Mutating a minibinder against a LAGLIDADG endonuclease

The target was a LAGLIDADG endonuclease from leotiomyceta.

Target sequence: MAGFVTGEGCFFVKTSKSKTHKLGISVTLNFIIVQNIRDAFLMESFVDFIGCGSFSIAEKSGIARFTVSNFSKIVDVIIPIFEEYPVLGEKAKDFKDFKEVSVLIKSKAHLNSEGLNKILLIKSNMNFKREL

Starting binder sequence: MEERRREIARELYRALMERYGMSKREGGKYLLLFLVAADEELLEEIRKAIENYEDPDEVRRIIRRYLRVALQ

A model of the two together, with the target as the first chain:
Amino acid sequence: MAGFVTGEGCFFVKTSKSKTHKLGISVTLNFIIVQNIRDAFLMESFVDFIGCGSFSIAEKSGIARFTVSNFSKIVDVIIPIFEEYPVLGEKAKDFKDFKEVSVLIKSKAHLNSEGLNKILLIKSNMNFKREL
Amino acid sequence: MEERRREIARELYRALMERYGMSKREGGKYLLLFLVAADEELLEEIRKAIENYEDPDEVRRIIRRYLRVALQ
């Protein structure tokens, strides 16, 4: 579960060890919004607009997380809306990488070692300062 | 500053729902855009730009204009 949320981004590539995958690693795309727990009620509006999503509560830190991990919703709803309404700053770099991984997953490239290694490289540079 | 940005986004969301009568679905779309696609300065500009308007269609037009131009 490490690396589920890294820093201040909304666009994440998640990898996990998996005994059922040929290469031993599963890859998913996650879109995550963090809110203060007192604002968790706002997440109903996200579900109404997106058509899916799950909630998790970290009571000790006082935060609520809304997560979309359904690949078809990421490709059909999340990516298109942020292509129309571009994100700013460092998030724009993360969004570009997120889109690149979505293409690799859609083409099944993540099921061979070359494609998986490319995804892992992209992931290693996401949500992190690339240059000084 | 991240908390202030989120506060402005929530204020805008409440205004869209309560003052301008937007549905949860439409309000949810704009809240998502405010939280992900807008920095604090842009949200302040949107708040100022819509404050004197009562027509929801004008407010929609203004918000979309600001969100599309803010980057690029």

All structures and binding outcomes described here were computed, and none was measured.

1. The first step changed the binder's R to H at position 6 and K to Q at position 24, and was predicted to destabilize the complex. H6 hydrogen-bonded to target E8 instead of the target's V34 backbone. K24 had formed a salt bridge with target E44, whereas Q24 merely rested against target S45. The lost charge pairing may have contributed, and the starting design remained the parent sequence.

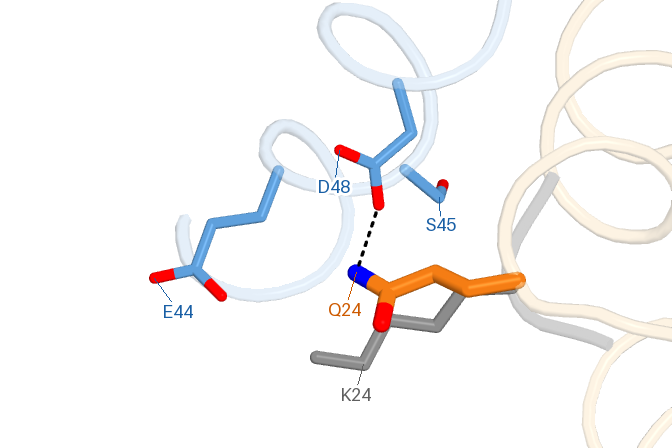
K to Q at position 24, with the old side chain gray, the new one orange, and target E44, S45 and D48 blue. Only one of the repeated predictions is pictured each time, with dashes for its possible hydrogen bonds; the description keeps to bonds found in a majority of the models.

2. Mutating R to Y at position 10, A to E at 38, L to V at 67 and R to E at 68 made binding far less likely, by the model. The variant could not be placed reliably. R10 and R68 had paired with target D39 and E84, so removing both positive charges plausibly spoiled the match to these acids.

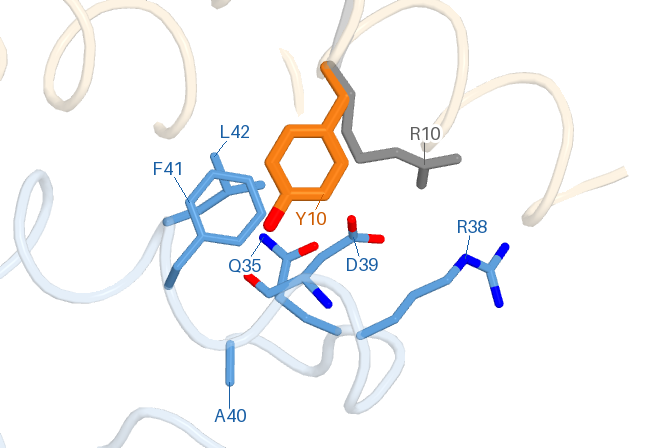
R to Y at position 10, overlaid on the parent's pose near target R38, D39 and L42.

3. Y to K at position 13 with A to V at position 37 was computed to be strongly unfavorable, and no trustworthy arrangement emerged. In the parent sequence, Y13 lay against target L42 and hydrogen-bonded to target S45, while A37 fitted against target F82 and V87. Either the missing ring or the branched valine could have been responsible.

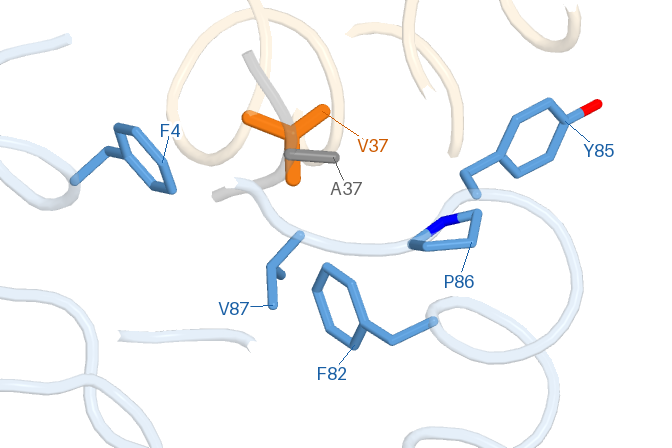
A to V at position 37, beside target F82, Y85 and V87.

4. R to E at position 64 and L to N at position 71 were together predicted to stabilize the complex. R64 had only grazed target Y85, but E64 sat against it and formed a hydrogen bond, as did binder K29. N71 contacted target L88, where leucine had met target P86. Fuller engagement of the tyrosine, whose hydroxyl suits a carboxylate partner, may explain the gain. This variant became the parent sequence.

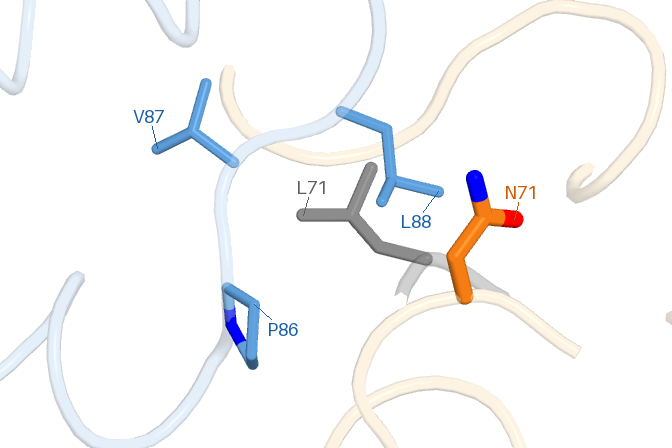
L to N at position 71, with target P86, V87 and L88.

5. The next step combined E to Y at position 2, R to L at 6, K to N at 24 and R to M at 25, and was predicted to be highly deleterious. The salt bridges from R6 to target E8 and from K24 to target E44 disappeared, along with R25's hydrogen bond to the target's D48 backbone. Uncharged replacements apparently served this acidic surface poorly.

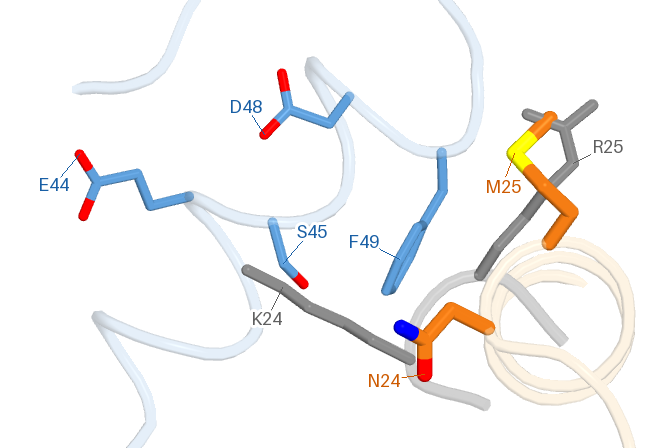
K to N at position 24 and R to M at 25, near target E44, D48 and F49.

6. Changing L to F at position 42, L to N at 67, R to D at 68 and A to G at 70 was predicted to destabilize the complex severely. Binder F42 lost the leucine's contact with target L88. N67 still reached target Y85, but D68 left both that ring and target E84, which would be expected to repel an aspartate.

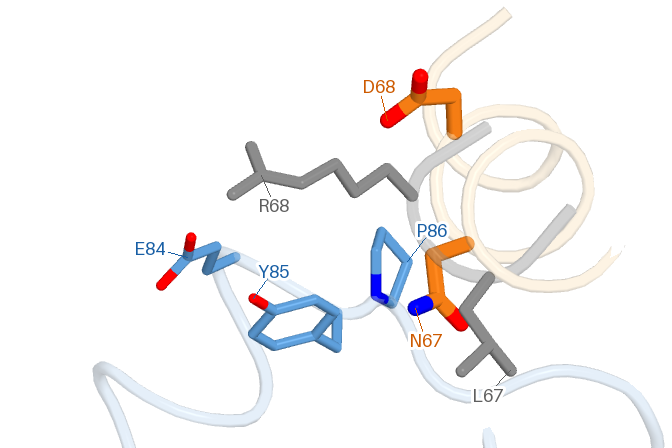
L to N at position 67 and R to D at 68, beside target E84, Y85 and P86.

7. With L to A at position 35, L to M at 42, E to V at 64 and L to E at 67, the design was much less likely to bind, by the model. Its placement was uncertain. Alanine probably could not fill the space of binder L35 against target F46, and valine could not reproduce E64's hydrogen bond to target Y85.

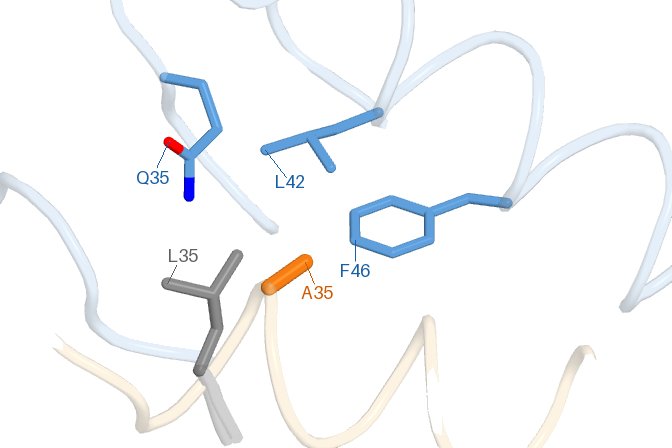
L to A at position 35, with target Q35, L42 and F46.

8. A to I at position 37 plus R to K at position 68 was predicted to be neutral. Lysine preserved the salt bridge to target E84. I37 touched target F82, Y85 and V87 but lacked alanine's backbone hydrogen bond with target L88, so gains and losses may have cancelled. The parent sequence was retained.

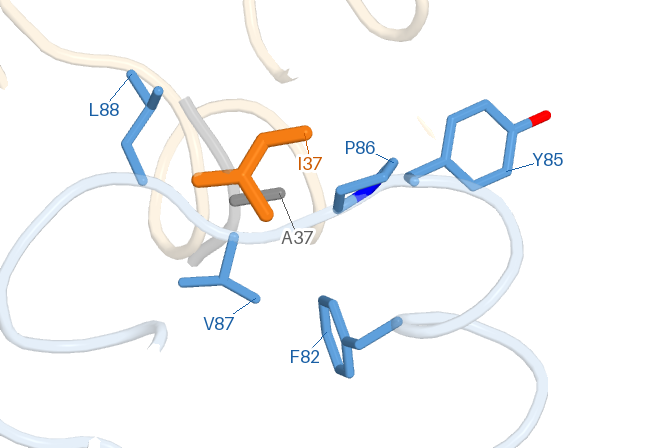
A to I at position 37, among target F82, Y85, V87 and L88.

9. R to W at positions 6 and 10, K to Y at 29 and L to I at 32 were computed to be very unfavorable as a set. The tryptophans made contact but gave up salt bridges to target E8 and D39. Y29 lost the hydrogen bond to target Y85, and I32 gained target I33 while losing target F31 and F82. Aromatic bulk seemed a poor substitute for the polar pairings.

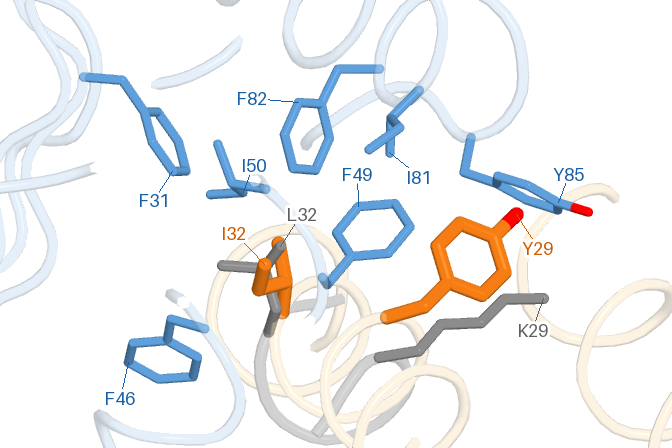
L to I at position 32 and K to Y at 29, with target F31, F49, F82 and Y85.

10. Mutating E to L at position 2, V to Q at 36, A to I at 37 and L to Y at 67 was predicted to be severely deleterious, leaving no dependable bound structure. V36 had nestled among target C10, F11, F31, I33 and F82. Burying a polar amide there would probably be costly, although that mutation was never tested alone.

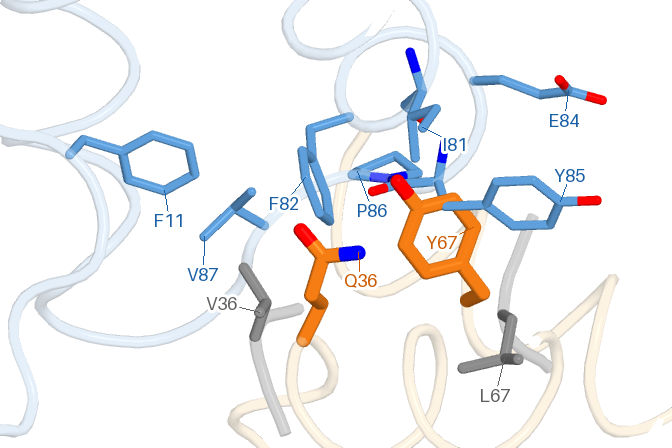
V to Q at position 36 and L to Y at 67, overlaid on the parent's pose near target F11, F82 and Y85.

11. R to M at position 25 and E to W at position 64 made the design far less likely to bind, by the model. M25 lay against target D48 and F49, and W64 against target Y85, but neither kept its predecessor's hydrogen bond. Binder K29 also lost that tyrosine, suggesting that packing alone could not replace these polar links.

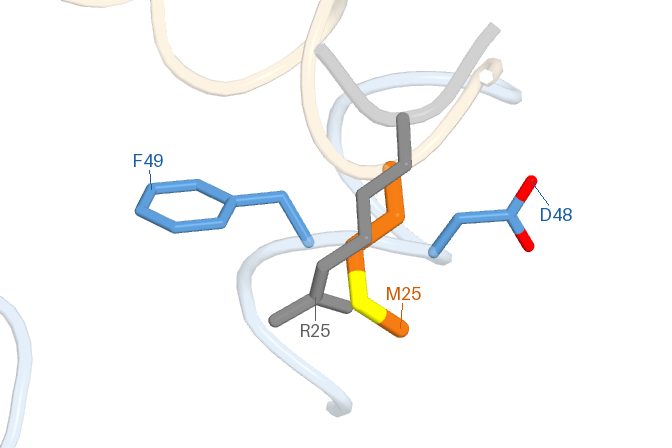
R to M at position 25, beside target D48 and F49.

12. This step introduced E to D at position 2, R to S at 5, A to N at 37 and L to Q at 67, and was computed to be strongly unfavorable. The binding geometry was unresolved. A37 and L67 had rested on target F82 and Y85, rings that probably favored nonpolar neighbors over amides.

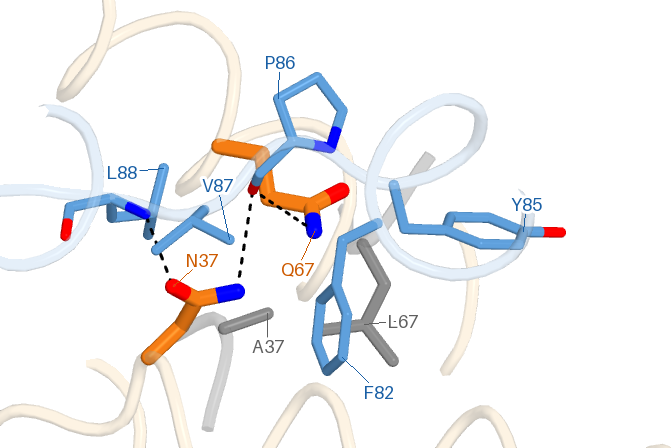
A to N at position 37 and L to Q at 67, near target F82, Y85 and L88.

13. A to M at position 37 with R to M at position 68 was predicted to destabilize the complex greatly. Both methionines settled against target Y85. M37 lost the contact with target F82 and the backbone bond to target L88, perhaps because it was too long, and uncharged M68 could not pair with target E84.

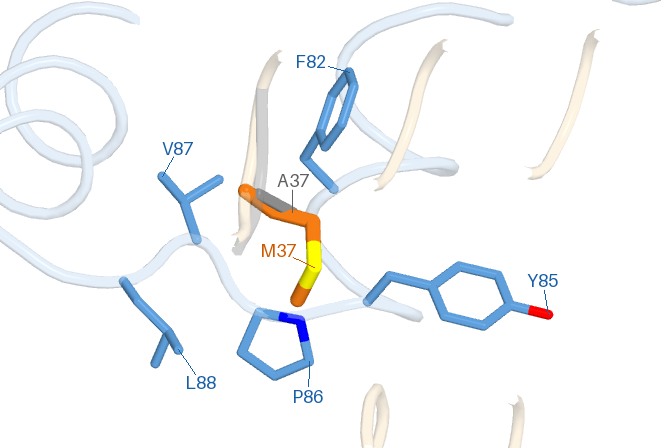
A to M at position 37, with target F82, Y85 and L88.

14. Together, E to S at position 2, R to F at 14, R to K at 68 and N to L at 71 were predicted to be beneficial. R14 had lacked a steady partner, whereas F14 covered hydrophobic target F41 and L42. S2 hydrogen-bonded to target E8, replacing a like charge near it. K68 kept the bridge to target E84, and L71 returned to target P86. The new contacts of F14 and S2 offered plausible, though unseparated, explanations. All four mutations entered the parent sequence.

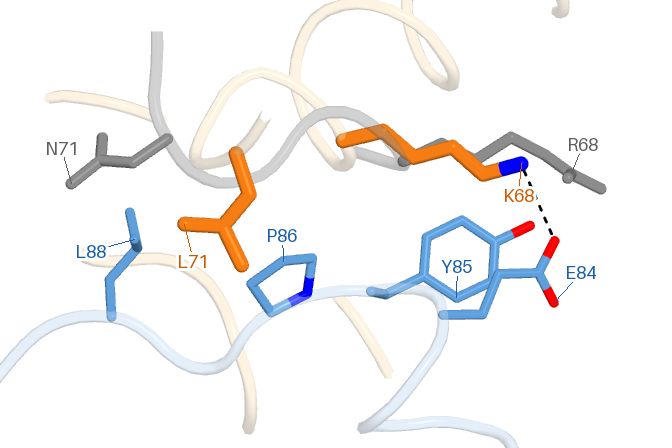
R to K at position 68 and N to L at 71, beside target E84, Y85, P86 and L88.

15. L to I at position 31 and I to V at position 46 were computed to be unfavorable. I31 met target L42 and F46 just as leucine had, and binder position 46 stayed off the interface. Hydrogen bonds from binder S2 and R6 were lost elsewhere, but contacts at the mutated sites did not explain the result.

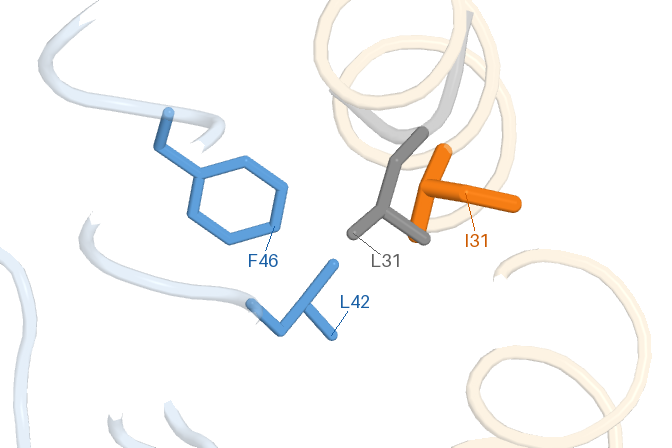
L to I at position 31, against target L42 and F46.

16. Pairing A to I at position 37 with D to P at position 39 was predicted to be highly deleterious. I37 kept target F82 but again lacked the backbone bond to target L88, and binder S2 and R5 lost their polar links to target E8. Since I37 had been tolerated in step 8, the proline may have distorted the binder's loop, alone or together with the isoleucine.

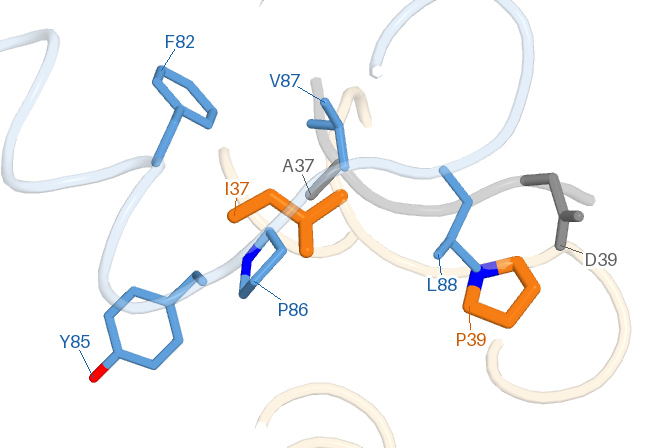
A to I at position 37 and D to P at 39, near target F82, V87 and L88.

17. After L to Y at position 43 and I to V at position 46, binding was less likely, by the model. Neither site touched the target steadily, before or after. Yet binder R5 lost its salt bridge to target E8, and Y13 its hydrogen bond to target S45, possibly through altered packing within the binder.

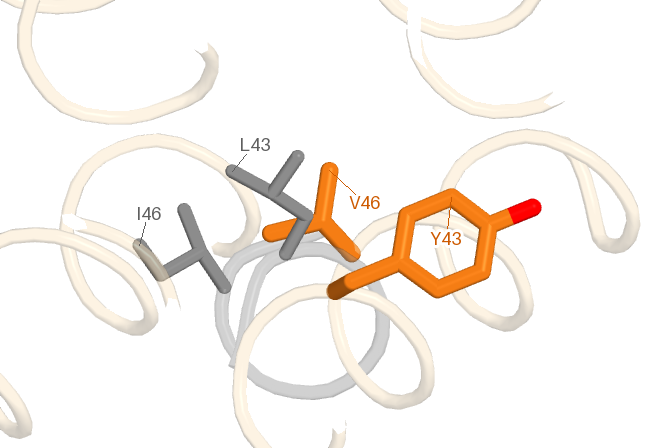
L to Y at position 43 and I to V at 46, with no target residue close enough to draw.

18. L to R at position 35, D to R at 39, A to Q at 70 and L to M at 71 were predicted to destabilize the complex. R35 hydrogen-bonded to target Q35 but surrendered leucine's contact with target F46 and its backbone bond to target K91. Neighboring V36 lost target F11. The wider reach of M71 across target P86, V87 and L88 apparently did not compensate.

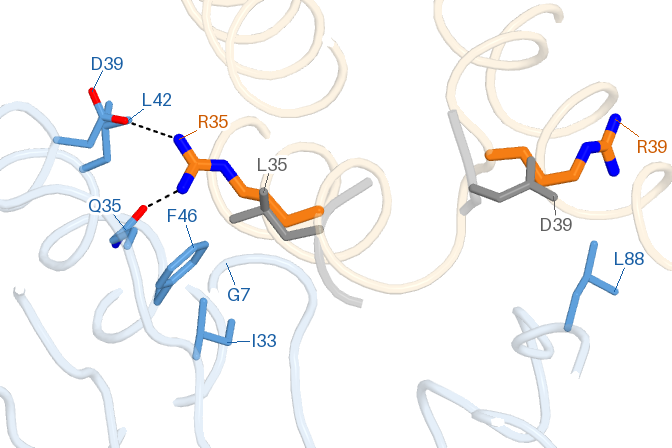
L to R at position 35 and D to R at 39, with target Q35, F46 and L88.

The best design came from step 14 and was far more likely to bind than the start, by the model. It carried S2, F14, E64 and K68, with position 71 back at leucine.

Final binder sequence: MSERRREIARELYFALMERYGMSKREGGKYLLLFLVAADEELLEEIRKAIENYEDPDEVRRIIERYLKVALQ

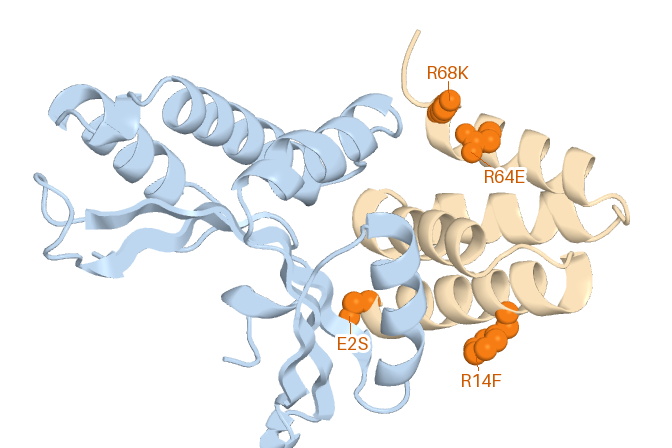
The final complex, with the target pale blue, the binder pale orange and side chains that differ from the start as orange spheres.

Overall, the predictions favored a nonpolar center on the binder's second helix. L31, L32, L35 and V36 covered the target's hydrophobic patch around F31, I33, F46 and F82, and a small A37 allowed a backbone bond to target L88. Aromatic Y13 and F14 extended that coverage to target L42 and F41. Target Y85 was best served by hydrogen-bonding partners at binder positions 29 and 64, with leucine at 67.

Around this center, the model preferred basic side chains facing acids: binder R5, R10, K24 and R25 toward target E8, D39, E44 and D48 respectively, and lysine or arginine at 68 toward target E84. Because mutations always came in groups, the individual lessons remained inferences. The predictions argued against removing those positive charges, putting polar side chains at binder positions 35 to 37 or 67, introducing proline at 39, or assuming that positions outside the interface, such as 43 and 46, were free to change.